# Designing a nanobody against a BolA family protein

The target was a bacterial BolA family transcriptional regulator, or possibly one domain of it. The binding site was a patch of helices and adjoining loops, with both hydrophobic and polar surface.

Target sequence: MSLENKIIQQLQQFSPIHLRVDNESDMHAGPPNRETHFRVEMVAEAFQGLSRVGRHQLIYGLFGDDFQAGLHALSLHLYAPDEWQGHAPQSPQCAGNH

The binder was a nanobody of 124 residues, with three binding loops called CDR1, CDR2 and CDR3.

Starting sequence: QVQLVESVGGLVQPGDSLRLSCAASGPLSGVLAFAWFRQVPGKEREFVSHILRGGFANYADSVEGRFTISRDSAKRTVYLQMNTLAPEDTAAYYCAARSGGGGSFSSDSGYNSWGQGTLVTVSS

Predicted structure:
Amino acid sequence: MSLENKIIQQLQQFSPIHLRVDNESDMHAGPPNRETHFRVEMVAEAFQGLSRVGRHQLIYGLFGDDFQAGLHALSLHLYAPDEWQGHAPQSPQCAGNH
Amino acid sequence: QVQLVESVGGLVQPGDSLRLSCAASGPLSGVLAFAWFRQVPGKEREFVSHILRGGFANYADSVEGRFTISRDSAKRTVYLQMNTLAPEDTAAYYCAARSGGGGSFSSDSGYNSWGQGTLVTVSS
């Protein structure tokens, strides 16, 4: 099972209203055909009432073994349903260079 | 199936402290959060506090600063330290656990395992 599919499968446990997982590994210098960088965009009721830090730690905690096995970065864009307007800001790989 | 057993509650005076414990057993590796809820008879069950798998805790506004949730993974026990108790804290207190599912971590519908509840009474 690809790491992309593993990420999707693990996040489905939250019954997300919206889930998008993009492999962004080829946007970074490094070996070809890798699964090292992912962007997650997710809307779930589970995030209602959680701080940004709480949401990120909850999700990062699912992938501790994967970070040991070659996952380098997991960019998280996590929203409660009342924070979601049908879209999220574009991936911060361009914005993160600010 | 996760099983939860709360400690015996008690009768205390306003301003007192009380610590509740919740013994957890069964398949805990999939548990994402433990929580405390409370219910006054005739009212809806309300959220008190939860502690997420990563150790982050959140509190209802009515108890923040007075109550502390904590977890001892080695003893498989969740605690609720209740300080500065007032008569409005009188309720049945329930321990709950969540293993997946949808819904808010602050909603009782988000939790799929429950203890039997324990009564805490704060007299005037």

Residues are numbered sequentially along each chain, without an antibody numbering scheme. All structures and binding outcomes here were computed, and none was measured.

In the starting model, the binder's L32 in CDR1 rested on target F14, while its L52 and F56 in CDR2 met target L50 and G54. CDR3 hydrogen-bonded to the backbone of target Q13, A46 and Q48, and set F105 against a hydrophobic patch. Each design was made from the best design so far and compared with it. Every change names a binder residue.

## R98Y

R98 in CDR3, which only grazed target A46, was changed to tyrosine. Predicted binding stayed put, and the change was not kept. Y98 also just brushed A46. Elsewhere, binder L32 and R53 gained contact with target Q13 and L62, respectively, while binder G101 and G103 lost their backbone hydrogen bonds. These gains and losses may have cancelled.

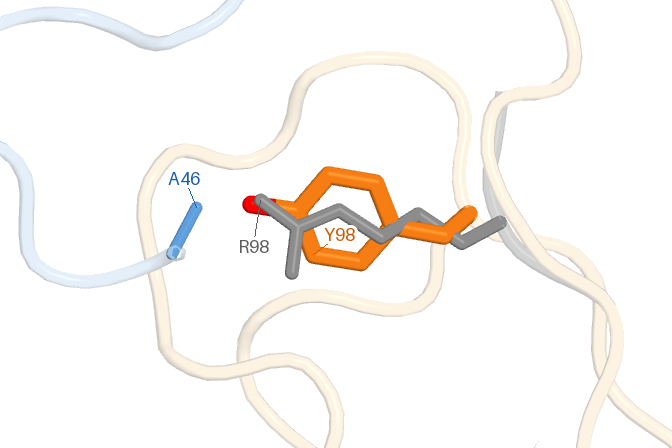
R98Y beside target A46, with the old side chain in gray, the new one in orange and the target in blue. Here and below, any dashes link polar atoms that lie close in one sampled model; the text follows the consensus of the predictions, so the two can differ.

## F105W

F105 in CDR3 lay against target F14, A46, L50 and L58, and was changed to tryptophan. Our calculations indicated that this disfavored complex formation, so F105 stayed. No reliable binding arrangement emerged, leaving no new contacts to interpret. The larger double ring may have been a poor fit for the patch.

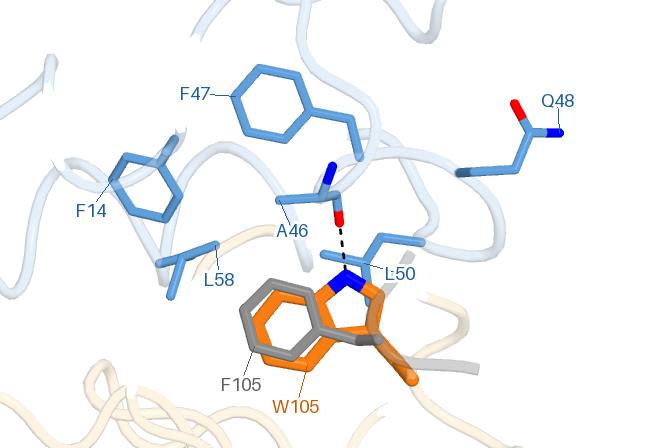
F105W with target F14, A46, F47, Q48, L50 and L58.

## F105P

The same phenylalanine, with its four hydrophobic partners, was next changed to proline. This binder was predicted to bind more loosely than the best design so far and was dropped. Its position on the target was uncertain. Proline has little reach and restricts the backbone, and either property could have disturbed the packing.

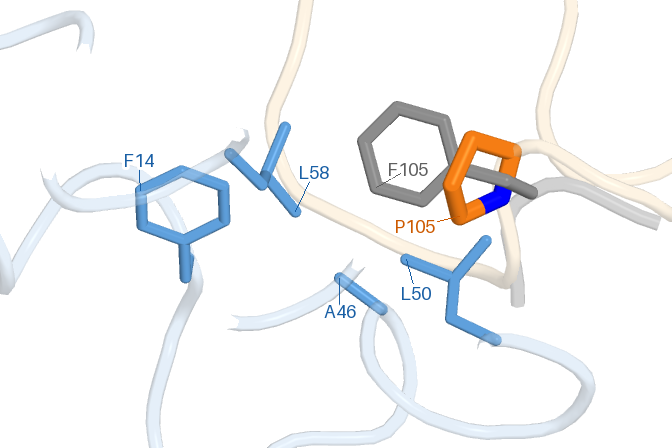
F105P with target F14, A46, L50 and L58.

## F105L

Leucine then took the place of F105 against the same patch. The modelled interface was worse, and the starting design remained the best so far. Again the complex could not be modelled with confidence. Since larger and smaller hydrophobic residues had both fared poorly, the patch probably suited the particular size and flat shape of phenylalanine.

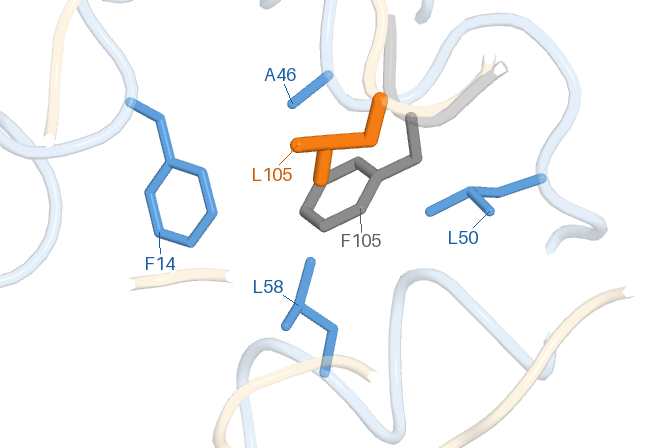
F105L with target F14, A46, L50 and L58.

## G103D

G103 in CDR3, whose backbone hydrogen-bonded to that of target A46, was changed to aspartate. Introducing G103D was predicted to raise binding, and this became the best design so far.

D103 touched target E45 and A46 only lightly, and the backbone bond to A46 passed to binder G102. The side chain offered little direct contact, so the benefit may have come from replacing a flexible glycine and resettling the loop.

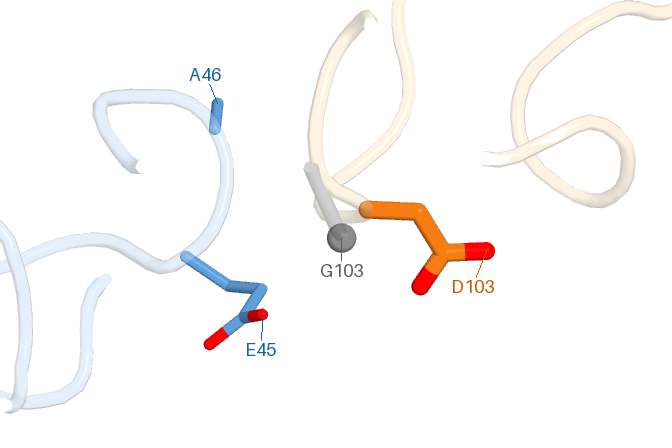
G103D with target E45 and A46.

## G102D

G102, which now held the backbone bond to target A46, was changed to aspartate. With this change, computed binding went down, and G102 was retained. No dependable model of the complex was obtained. One possible cause was repulsion from a second negative charge close to binder D103 and target E45.

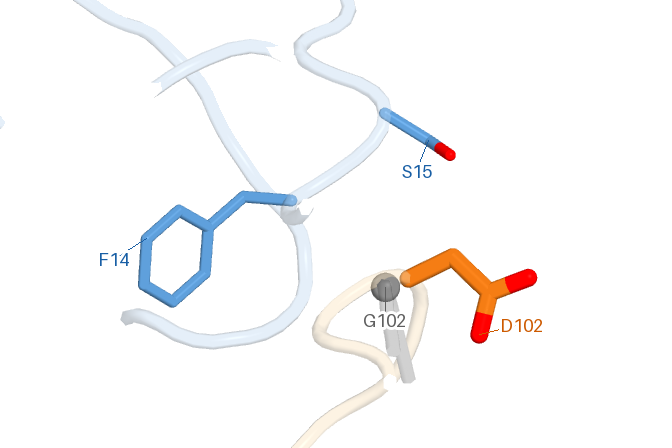
G102D with target F14 and S15.

## D103S

D103, at the edge of target E45 and A46, was changed to serine. Our calculations indicated that this was neutral toward complex formation, so D103 stayed. Serine made the same faint contacts. Binder L32 gained contact with target Q13, while binder G102 and S104 lost their hydrogen bonds to the target backbone. The aspartate's charge was apparently unnecessary for the earlier gain.

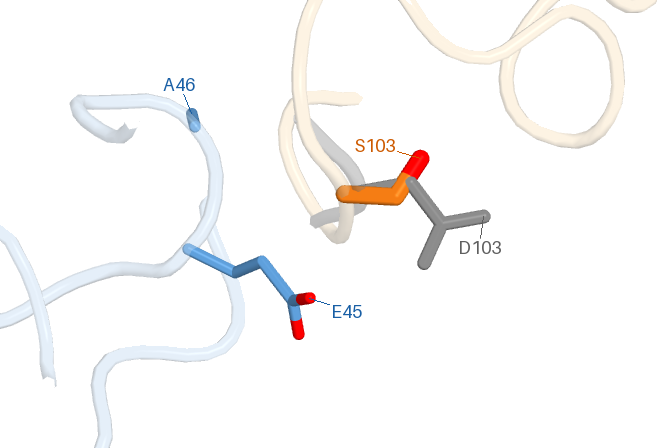
D103S with target E45 and A46.

## F105W with D103 in place

In the design carrying D103, F105 contacted target A46, L50 and L58. Tryptophan was tried here again. The binder was predicted to be far looser than the best design so far and was discarded. It had no convincing placement on the target, which suggested that the change at 103 had not made the larger ring any easier to accommodate.

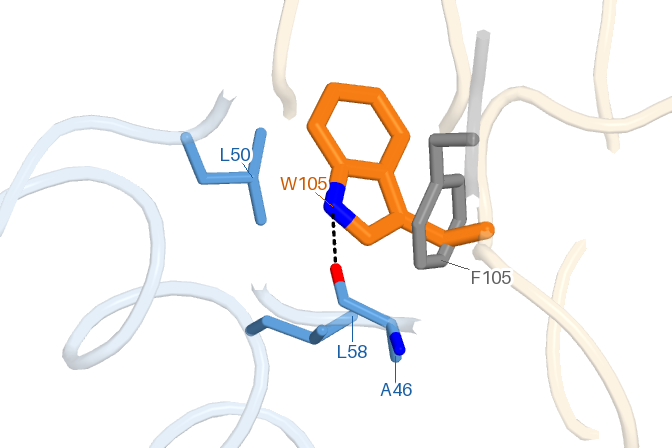
F105W with target A46, L50 and L58.

## L52F and D103S

Two changes were made together. L52 in CDR2, which rested on target L50, became phenylalanine, and D103, which skimmed target E45 and A46, became serine. The predicted interface was better, and both changes were carried forward.

F52 kept the contact with L50 and also reached target G54 and L58, while S103 remained peripheral. Because D103S alone had been neutral, L52F probably supplied the gain. A helical glycine such as G54 has no side chain, leaving room for a ring to lie close to the helix.

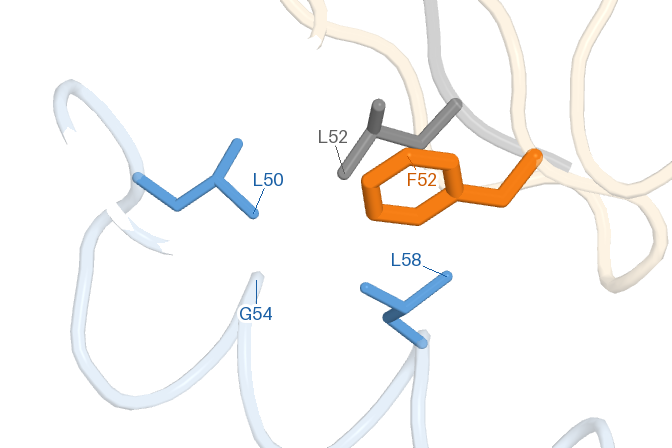
L52F with target L50, G54 and L58.

## N58Q

N58 in CDR2 made only slight contact with target L50 and was lengthened to glutamine. Introducing N58Q was expected to strengthen binding, giving a new best design so far.

Binder Q58 packed against L50 and hydrogen-bonded to the backbone of target G49 and S51, as well as to the S51 side chain. The extra methylene group probably brought the same amide chemistry within reach of this loop.

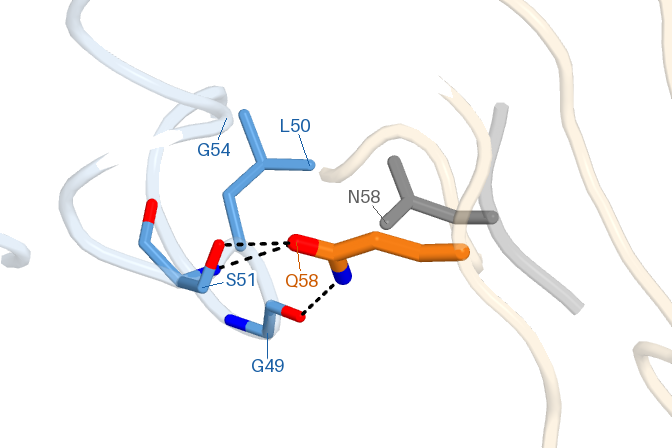
N58Q with target G49, L50, S51 and G54.

## G101I

G101 in CDR3 shared a backbone hydrogen bond with target Q13 and was changed to isoleucine. Predicted binding fell sharply, so the glycine stayed. The complex could not be placed reliably. A bulky, branched side chain may have obstructed the close approach of the two backbones.

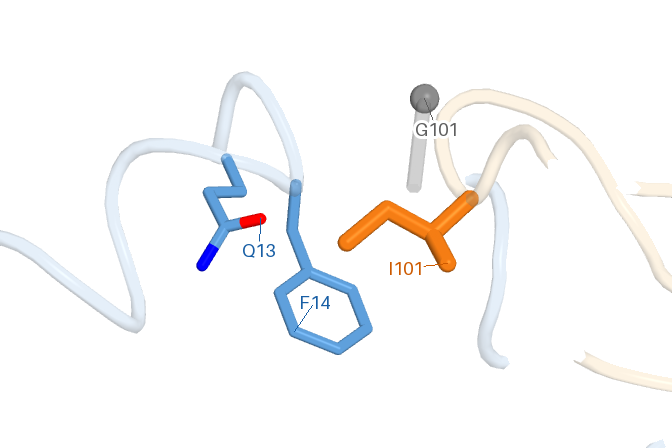
G101I with target Q13 and F14.

## G101A

The same glycine, bonded to target Q13, was then changed to alanine. Our calculations indicated that even this small addition disfavored complex formation, and it was not kept.

A101 packed against target Q13 and F14 but lacked the backbone bond. Binder L32 also lost contact with F14, and binder G102 lost its bond to target A46. Together with G101I, this suggested that the position needed glycine's small size or backbone freedom.

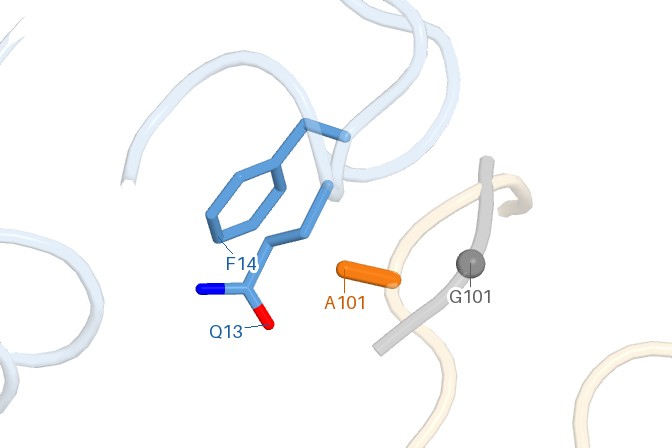
G101A with target Q13 and F14.

## S103T

S103, lightly touching target E45 and A46, was changed to threonine. The binder was predicted to be on par with the best design so far, which kept its serine. T103 made the same marginal contacts, so its added methyl group apparently had little to engage.

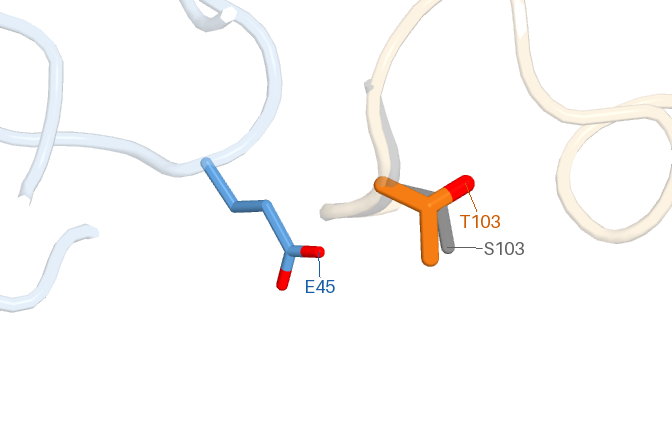
S103T with target E45.

## G102R

G102, with its backbone bond to target A46, was changed to arginine. The computed interface improved, and this became the best design so far.

R102 preserved that bond, lay along target S15 and E45, and formed a salt bridge with E45. Binder L32 also gained contact with target L62. Charge complementarity was a likely explanation, and it fitted the opposite result with aspartate at 102 in an earlier design.

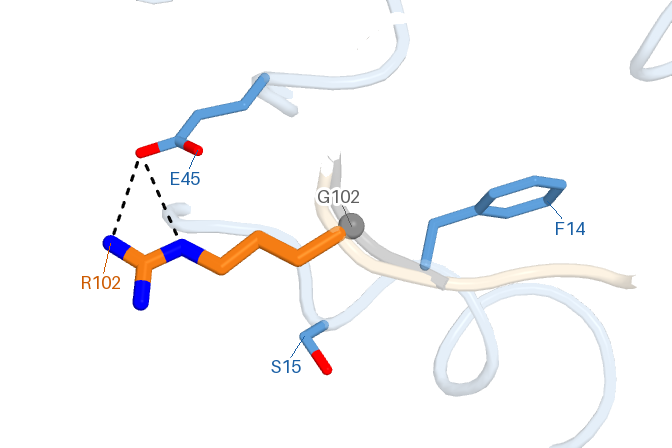
G102R with target F14, S15 and E45.

## F52V

F52, which covered target L50, G54 and L58, was changed to valine. Introducing F52V was predicted to lower binding, so phenylalanine was retained.

V52 only grazed target G54, Q57 and L58. Binder L32, H50 and F56 picked up contacts with target L58, L50 and S51, respectively, but these apparently did not compensate. As with the original leucine, the smaller side chain probably covered too little of this surface.

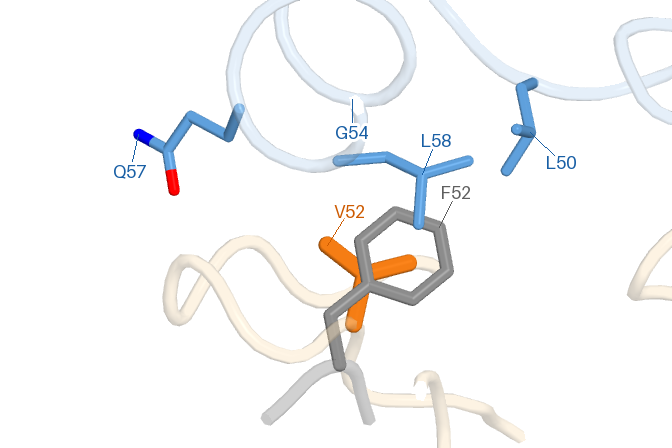
F52V with target L50, G54, Q57 and L58.

## F56Y

F56 in CDR2 lay on target V53, G54 and Q57 and was changed to tyrosine. Modelled binding was essentially unchanged, and F56 stayed.

Y56 still packed against V53 and G54. It hydrogen-bonded to the backbone and side chain of target S51, and the binder backbone at G55 and Y56 bonded to Q57. However, binder Q58 lost both of its bonds to S51. The new bonds may largely have replaced existing ones.

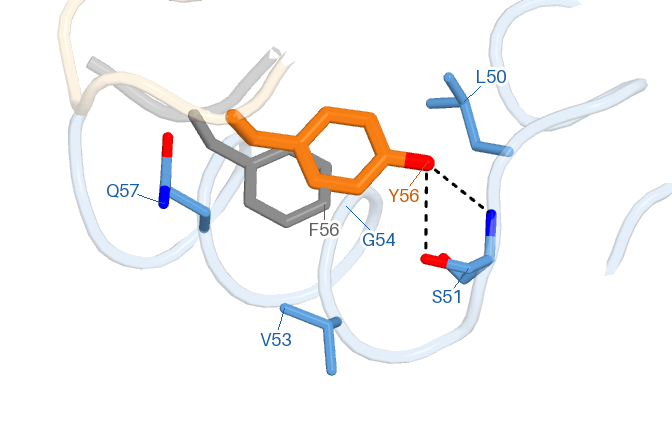
F56Y with target L50, S51, V53, G54 and Q57.

## L32I and S103D

L32 in CDR1, which contacted target F14 and L62, became isoleucine, while S103, on the fringe of target E45 and A46, became aspartate. Our calculations indicated that the pair was neutral toward complex formation, and neither change was kept.

I32 retained F14 but lost L62, and D103 placed its negative charge near E45. Both looked unfavorable, so the contacts did not explain the neutral result, and the effects of the two changes could not be separated.

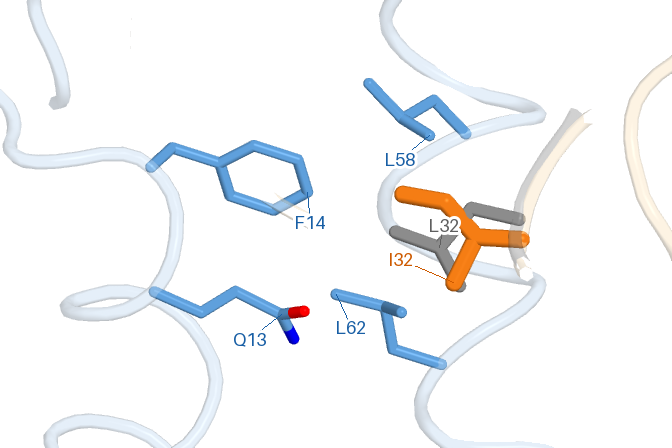
L32I with target Q13, F14, L58 and L62.

## F56T

F56, resting on target V53, G54 and Q57, was changed to threonine. This binder was predicted to be far looser than the best design so far and was set aside.

T56 kept only the Q57 contact, although binder F105 gained one with target L50. Since tyrosine had been tolerated, the likely cause was the loss of an aromatic ring over V53 and G54.

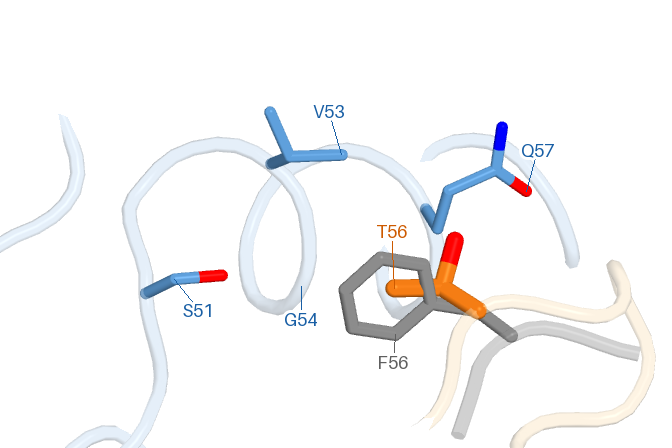
F56T with target S51, V53, G54 and Q57.

## The best design

The best design overall was the one obtained with G102R. It carried L52F, N58Q, G102R and G103S relative to the start. Its interface was modelled with confidence, and its predicted binding was far better than that of the starting nanobody.

Final sequence: QVQLVESVGGLVQPGDSLRLSCAASGPLSGVLAFAWFRQVPGKEREFVSHIFRGGFAQYADSVEGRFTISRDSAKRTVYLQMNTLAPEDTAAYYCAARSGGRSSFSSDSGYNSWGQGTLVTVSS

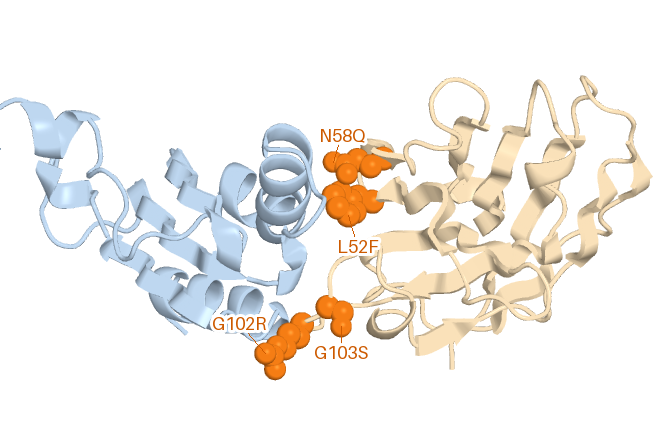
The whole final complex, with the target in pale blue, the binder in pale orange and the side chains that differ from the start as orange spheres.

## What this target wants from a binder

The predictions favored three aromatic side chains on the binder. These were F105 against target F14, A46 and L58, F52 across target L50, G54 and L58, and phenylalanine or tyrosine at 56 over target V53 and G54. Binder L32 added hydrophobic contact with target F14 and L62.

Around this core, they favored glutamine at binder position 58 to reach the target's G49 to S51 loop, and arginine at 102 to pair with target E45. Glycine was preferred at 101, where the backbone met target Q13, while binder G100 and S104 added hydrogen bonds to target Q13 and Q48. Position 103 accepted serine, threonine or aspartate, and arginine and tyrosine were about equal at 98.

The predictions argued against adding a side chain at 101, placing an acid at 102, shrinking the aromatic residues at 52 or 56, and replacing F105 with tryptophan, leucine or proline.